# Side-chain swaps in a minibinder against ribosome-binding factor A

Target, ribosome-binding factor A from Gammaproteobacteria: MNKIEDLLHKEIANIFVTRIDNQDIKNNVTITDIKVSKDIRSAIVYFTTLQNNYKKIELSINALKSTIKFYLSKNVHLKRIPDLKFIHDDTVLKGQRINKLLDSLK

Starting binder, 79 residues: QRFIRFVRRLVRIVRRAVRRRRGRFTVTIEARPLGPRIRRVNVHIFRVDGGRRRLIFFWRFYFFARDDSSSVFRFRIVQ

Predicted complex (target, then binder):
């Protein structure tokens, strides 16, 4: 993870805790990874949840992306704050990512 | 506690994955508080060969916790 990705990952998590009032998001979401484009124009933010209704949570999080971008612009000193897209990813909680890596070591 | 349940599930997943594989592994899960409601979680998986450890998997994520705890949580799996 590069410096910008780590900074944004940490600060997005902080914004969810400190600035977002939606209790379903605050209580159930784990941000698992972030991928930032080389030109820093866009970022995909991966999250997981223990709840089965991840599509409702995904819609709710993405409805907040402009608000999150606003707080990022206040809190971090970057030339550009990327546009955000939140994508549900439960491959870690299902073990798929870990198994795929371990299988590659044969 | 949501954090403990999440960690228990993560431990089960990792333990099952390494148990199915040949070799010796050490897994550490460390959760460090960054603020009153946020923990940084690091997962390291090492393969152990002849007493040497090689990092084969690293995953960092941030967990929202309601409880305000200053303690570092560590869990180790040796297989």
């Amino acid at each position: 993870m590069n410096k910008i990705e780590d900074l944004l990952h940490k600060e997005i998590a902080n914004i969810f805790v400190t600035r977002i009032d939606n209790q379903d998001i605050k209580n159930n979401v784990t941000i698992t990874d972030i991928k930032v484009s080389k030109d820093i124009r866009s970022a995909i933010v991966y999250f997981t949840t223990l709840q089965n209704n991840y599509k409702k949570i995904e819609l709710s999080i993405n409805a907040l992306k402009s608000t999150i971008k606003f707080y990022l612009s206040k809190n971090v000193h970057l030339k550009r704050i990327p546009d955000l897209k939140f994508i549900h990813d439960d491959t870690v909680l299902k073990g798929q990512r870990i198994n795929k890596l371990l299988d590659s070591l044969k | 506690q949501r954090f403990i349940r999440f960690v228990r599930r993560l431990v089960r997943i990792v333990r099952r994955a390494v148990r199915r594989r040949r070799g010796r592994f050490t897994v550490t899960i460390e959760a460090r508080p960054l603020g009153p409601r946020i923990r940084r979680v690091n997962v390291h998986i090492f393969r152990v060969d002849g007493g040497r450890r090689r990092l084969i998997f690293f995953w960092r994520f941030y967990f929202f916790a309601r409880d305000d705890s200053s303690s570092v949580f560590r869990f180790r799996i040796v297989q």

The site spanned the target's helical residues from Asp6 to Val17, the segment from Lys26 through the Thr30–Thr32 strand, and the C-terminal region from Val92 onward. The binder faced it mainly with its first helix and third strand. All structures and binding effects here were computed rather than measured, and may be mistaken. Each trial altered the incumbent, the best design up to that point.

## 1. Position 38

Tyrosine in place of the binder's Ile38 lowered predicted affinity. Isoleucine, on the second strand, had packed against target Ala13, whereas the variant could not be placed with confidence. The ring may have been too bulky to lie against this helix.

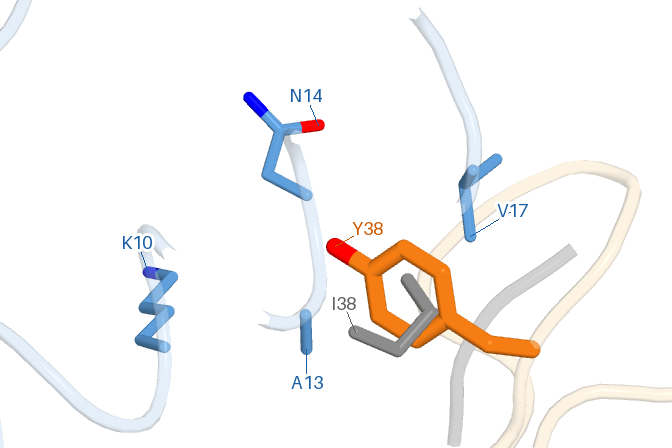
Tyrosine (orange) in place of Ile38 (gray), with target Lys10, Ala13, Asn14 and Val17 (blue). Dashes in these pictures mark polar contacts in a single prediction; the description keeps to bonds found in a majority of the models.

## 2. Position 66

Asparagine in place of the binder's Arg66 scored above the incumbent and was kept. The loop arginine's hydrogen bond to target Asn27 disappeared, and asparagine found no consistent partner in this model. However, binder Arg2 gained a hydrogen bond to the backbone of target Val29, suggesting an indirect benefit.

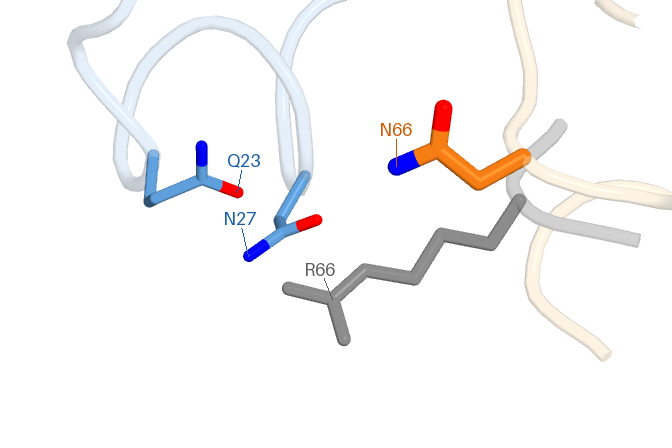
Asparagine in place of Arg66, with target Gln23 and Asn27.

## 3. Position 23

With histidine in place of the binder's Gly23, predicted affinity rose, and the swap was carried forward. The loop glycine had made no lasting contact. Histidine grazed target Leu105, while nearby binder Phe25 packed against target Leu102 and Leu105, so better coverage of these leucines may explain the gain.

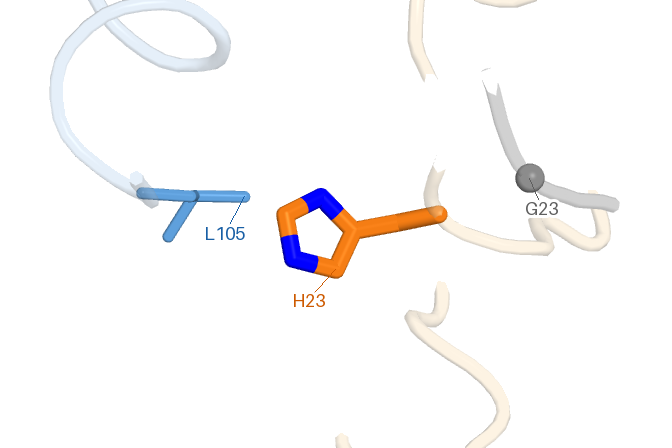
Histidine in place of Gly23, with target Leu105.

## 4. Positions 61 and 64

Methionine in place of the binder's Phe61, together with tryptophan in place of Phe64, scored far below the incumbent. On the third strand, position 61 shifted its packing from target Thr30 to Thr32. Tryptophan retained the phenylalanine's contacts with target Ala13, Phe16, Val17, Val29 and Ile31, adding packing and a backbone hydrogen bond at Lys26. Elsewhere, binder Tyr62 lost its hydrogen bond to target Asp6, and binder Phe6 and Trp59 lost packing on target Thr30 and Thr32, respectively. The strand may have been unsettled, but neither swap could be blamed alone.

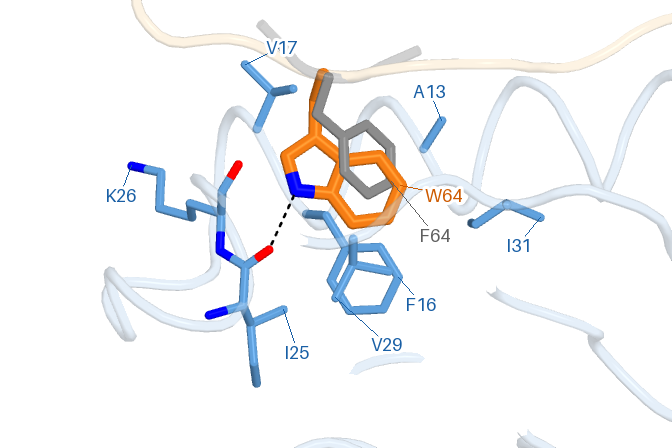
Tryptophan in place of Phe64, with target Ala13, Phe16, Val17, Ile25, Lys26, Val29 and Ile31.

## 5. Position 2

Predicted affinity was much lower with methionine in place of the binder's Arg2. From the first helix, arginine had hydrogen-bonded to target Thr30 and the backbone of Asn27 and Val29. Methionine only brushed target Asn27, Asn28, Leu50 and Gln51, and the salt bridge from binder Arg60 to target Asp6 also disappeared. This polar patch probably needed hydrogen-bond donors, which methionine's side chain lacks.

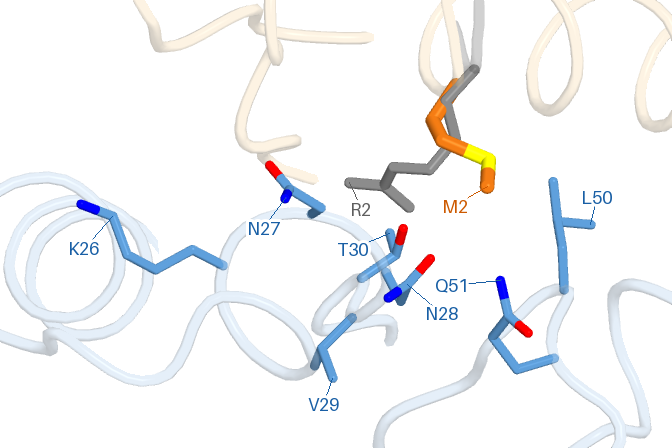
Methionine in place of Arg2, with target Lys26 through Thr30, Leu50 and Gln51.

## 6. Position 62

Glutamine in place of the binder's Tyr62 scored well below the incumbent. This third-strand tyrosine had hydrogen-bonded to target Asp6 while lying against His9 and Lys10. No reliable binding arrangement emerged for the variant. Glutamine can donate hydrogen bonds too, but presumably could not match the ring's reach and flat packing surface.

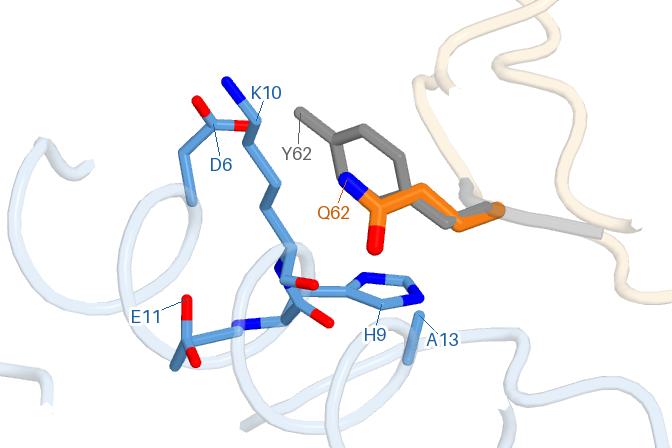
Glutamine in place of Tyr62, overlaid on the earlier design's pose, with target Asp6, His9, Lys10, Glu11 and Ala13.

## 7. Position 64

Tyrosine in place of the binder's Phe64 sharply reduced predicted affinity. The ring kept most of its packing, reached target Lys26 and hydrogen-bonded to the Val29 backbone, but lost Ile31. The hydroxyl may have prevented it from seating fully in this largely hydrophobic pocket. As with tryptophan in trial 4, an added hydrogen bond did not bring a better design.

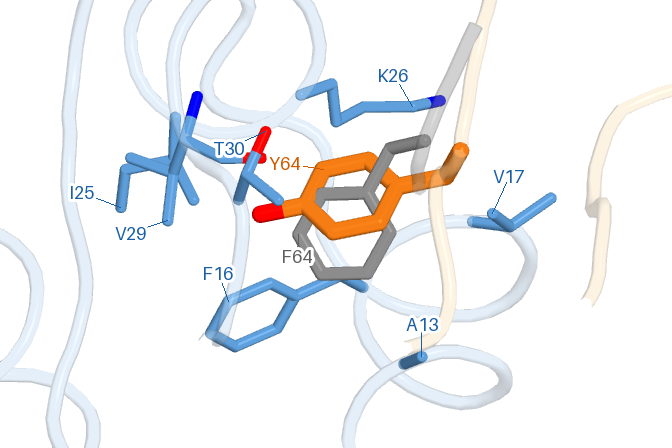
Tyrosine in place of Phe64, with target Ala13, Phe16, Val17, Ile25, Lys26, Val29 and Thr30.

## 8. Position 60

The design with glutamine in place of the binder's Arg60 scored far below the incumbent. Arginine had formed a salt bridge from the third strand to target Asp6, which neutral glutamine cannot reproduce. The variant's placement was uncertain, so loss of the charge pair was a plausible but unconfirmed cause.

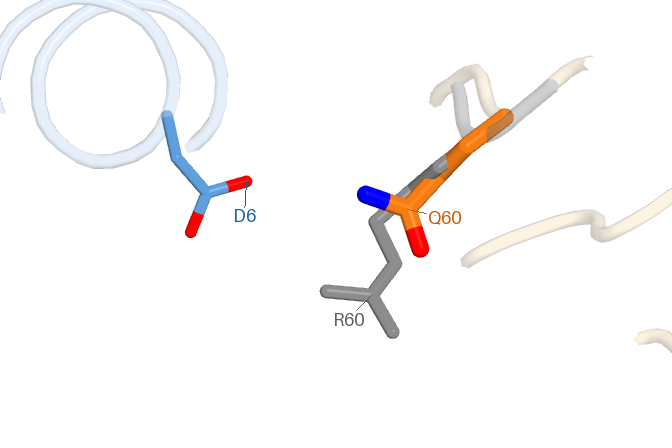
Glutamine in place of Arg60, with target Asp6.

## 9. Position 57

Tryptophan in place of the binder's Phe57 gave higher predicted affinity, and this design became the incumbent. Both third-strand rings packed against target Ile98 and Leu101. The unchanged partners did not explain the gain, although the broader indole may have covered these hydrophobic helix residues more fully.

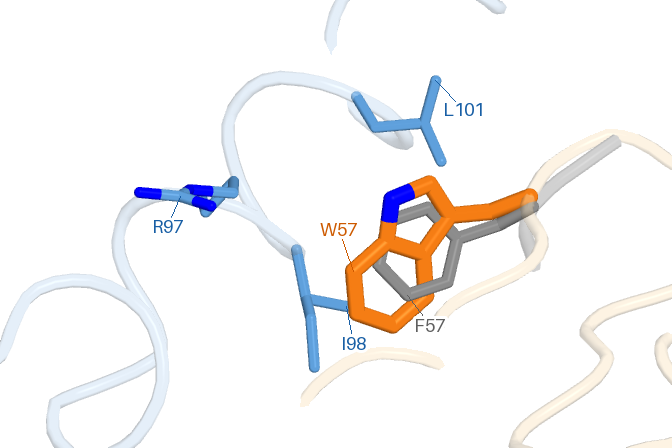
Tryptophan in place of Phe57, with target Arg97, Ile98 and Leu101.

## 10. Position 38

Leucine in place of the binder's Ile38 scored below the incumbent. It preserved packing on target Ala13 and Asn14 and added Val17, but binder Arg2 lost its hydrogen bond to target Thr30. That distant loss may have outweighed the local gain.

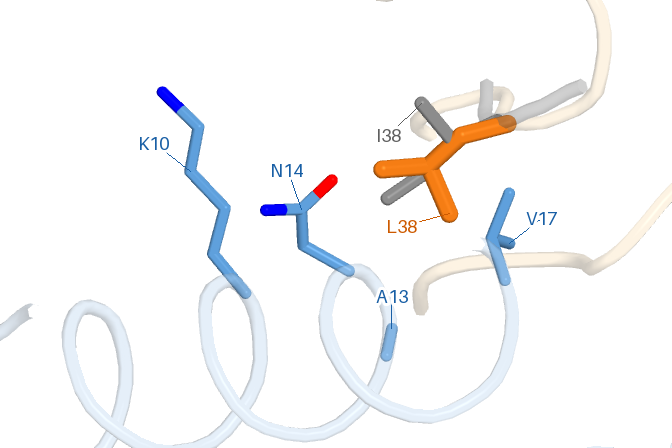
Leucine in place of Ile38, with target Lys10, Ala13, Asn14 and Val17.

## 11. Position 10

Predicted affinity fell steeply with histidine in place of the binder's Leu10. This first-helix leucine had no persistent target contact, and the variant gave no dependable model of the complex, so contacts offered no explanation. A polar ring might have disturbed the packing of the helix itself.

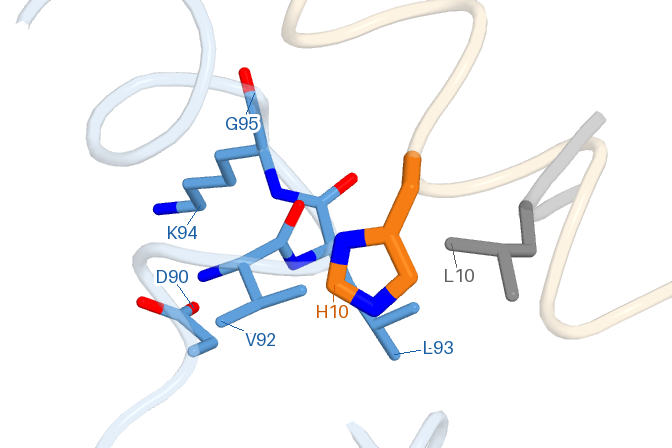
Histidine in place of Leu10, overlaid on the earlier design's pose, with target Asp90 and Val92 through Gly95.

## 12. Position 65

Glycine in place of the binder's Ala65 scored about level with the incumbent and was not adopted. Alanine, in the loop after the third strand, had no regular partner, and glycine made only glancing contact with target Lys26. Binder Arg37 no longer sat near that like-charged lysine, but any relief of repulsion brought no clear benefit.

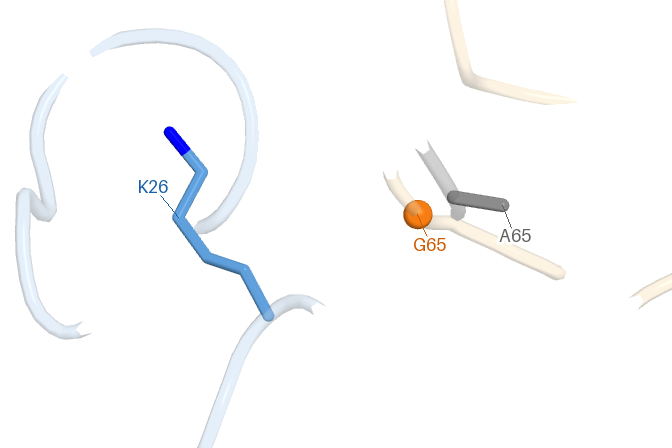
Glycine in place of Ala65, with target Lys26.

## 13. Position 63

Methionine in place of the binder's Phe63 left predicted affinity much lower. Both third-strand side chains packed on target Thr30, but binder Phe64 lost target Val29 and Ile31, and binder Ile38 lost target Ala13. The rigid ring may have helped hold its neighbor in the pocket in a way that flexible methionine could not.

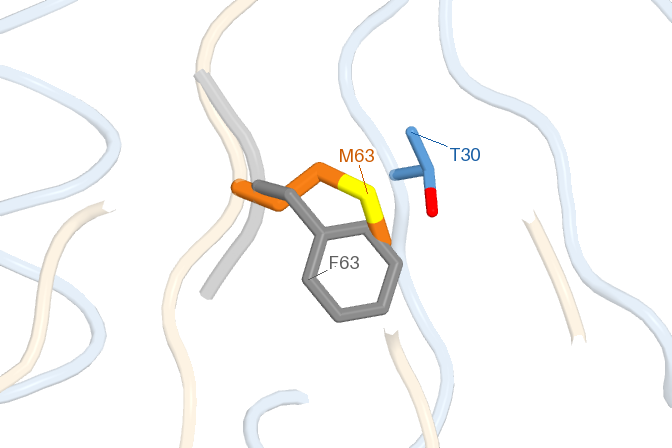
Methionine in place of Phe63, with target Thr30.

## 14. Positions 13 and 38

Threonine in place of the binder's Ile13, combined with leucine in place of Ile38, scored above the incumbent, and both swaps were kept. On the first helix, threonine maintained packing on target Leu93 and added a hydrogen bond to its backbone. Leucine again extended its contacts to target Val17, while binder Arg9 lost target Leu50. Since the leucine swap alone had lowered predicted affinity in trial 10, threonine appeared to make the difference, although it was never tested without leucine.

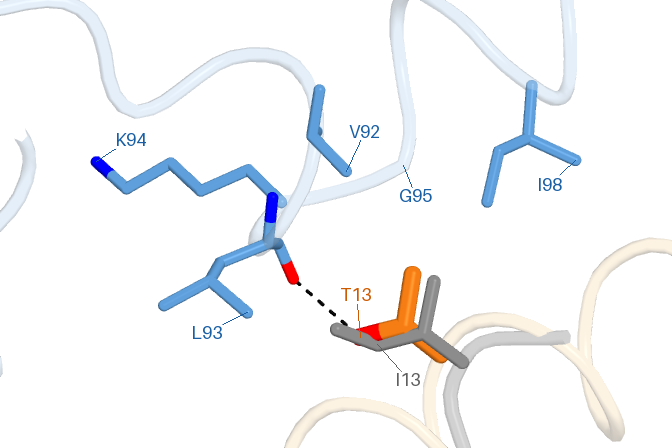
Threonine in place of Ile13, with target Val92 through Gly95 and Ile98.

## 15. Positions 2 and 78

With alanine in place of the binder's Arg2 and asparagine in place of Val78, predicted affinity was far lower. Alanine lost all of arginine's hydrogen bonds and scarcely reached target Asn27 and Leu50. Position 78, on the fourth strand, had no stable target contact in either form. Trial 5 made the missing arginine the likelier cause, but a contribution from position 78 could not be excluded.

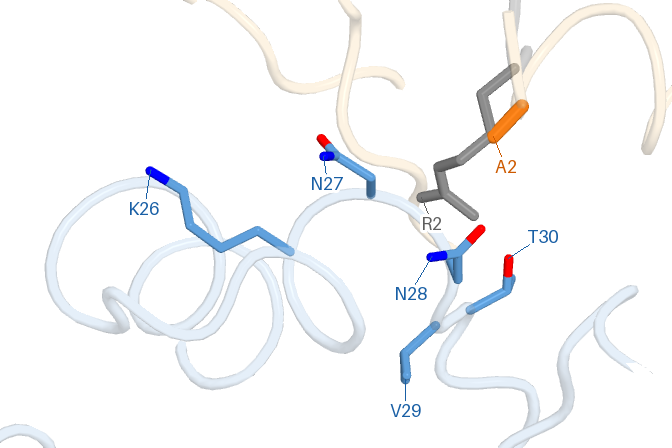
Alanine in place of Arg2, with target Lys26 through Thr30.

## 16. Positions 13 and 25

Histidine in place of the binder's Thr13, paired with isoleucine in place of Phe25, scored far below the incumbent. Histidine packed on target Leu93 and Lys94 but lacked threonine's backbone hydrogen bond. On the first strand, the smaller isoleucine retained target Leu102 but lost Leu105. Either loss could have mattered, and new packing elsewhere evidently did not compensate.

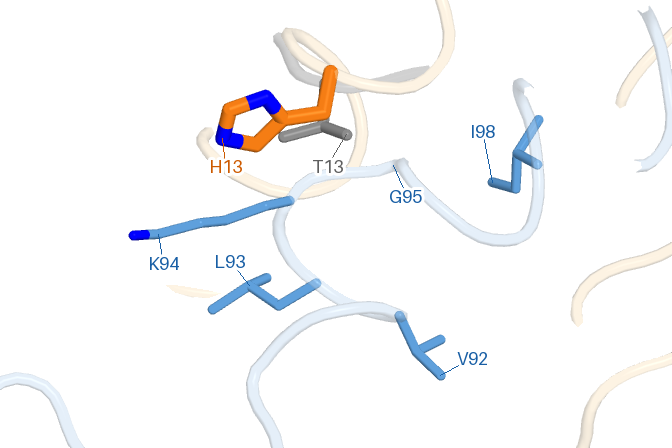
Histidine in place of Thr13, with target Val92 through Gly95 and Ile98.

## The final design and the target's preferences

The best design came from trial 14 and carried Thr13, His23, Leu38, Trp57 and Asn66. Its predicted affinity was far higher than that of the starting binder, and its interface was modelled with confidence. In this model, binder Asn66 hydrogen-bonded to target Asn27, binder His23 to the backbone of target Lys106, and binder Leu10 packed on target Leu93.

Final sequence: QRFIRFVRRLVRTVRRAVRRRRHRFTVTIEARPLGPRLRRVNVHIFRVDGGRRRLIWFWRFYFFANDDSSSVFRFRIVQ

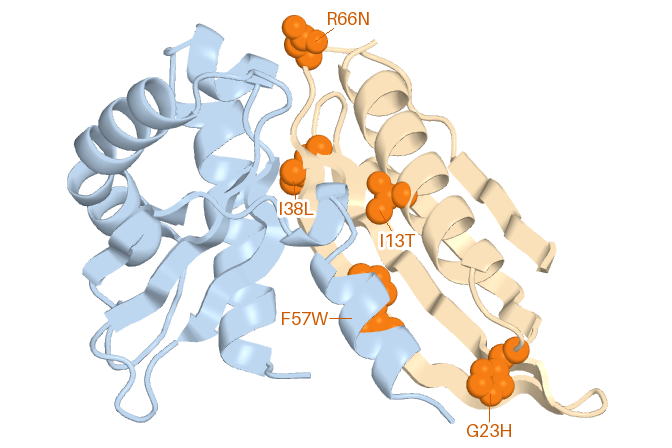
The final complex, with the target in pale blue, the binder in pale orange and side chains that differ from the start as orange spheres.

The predictions favored an aromatic third strand supported by well-placed polar contacts. Binder Phe64 suited the hydrophobic pocket around target Phe16, Val17, Val29 and Ile31, Phe63 suited target Thr30, and the larger Trp57 suited target Ile98 and Leu101. Target Asp6 was best served by a positive charge at binder position 60 and a hydrogen-bonding ring at 62, while the target's Asn27–Thr30 segment favored arginine at binder position 2. Toward the target's C-terminus, the models preferred histidine at binder position 23 and, with Leu38 present, a small hydroxyl-bearing side chain at 13 beside target Leu93.

The predictions argued against removing the charge at binder positions 2 or 60, replacing the rings at 62 or 63 with flexible chains, adding a hydroxyl at 64, or placing tyrosine at 38 or histidine at 10. New contacts were generally not favored when they came at the expense of these established ones.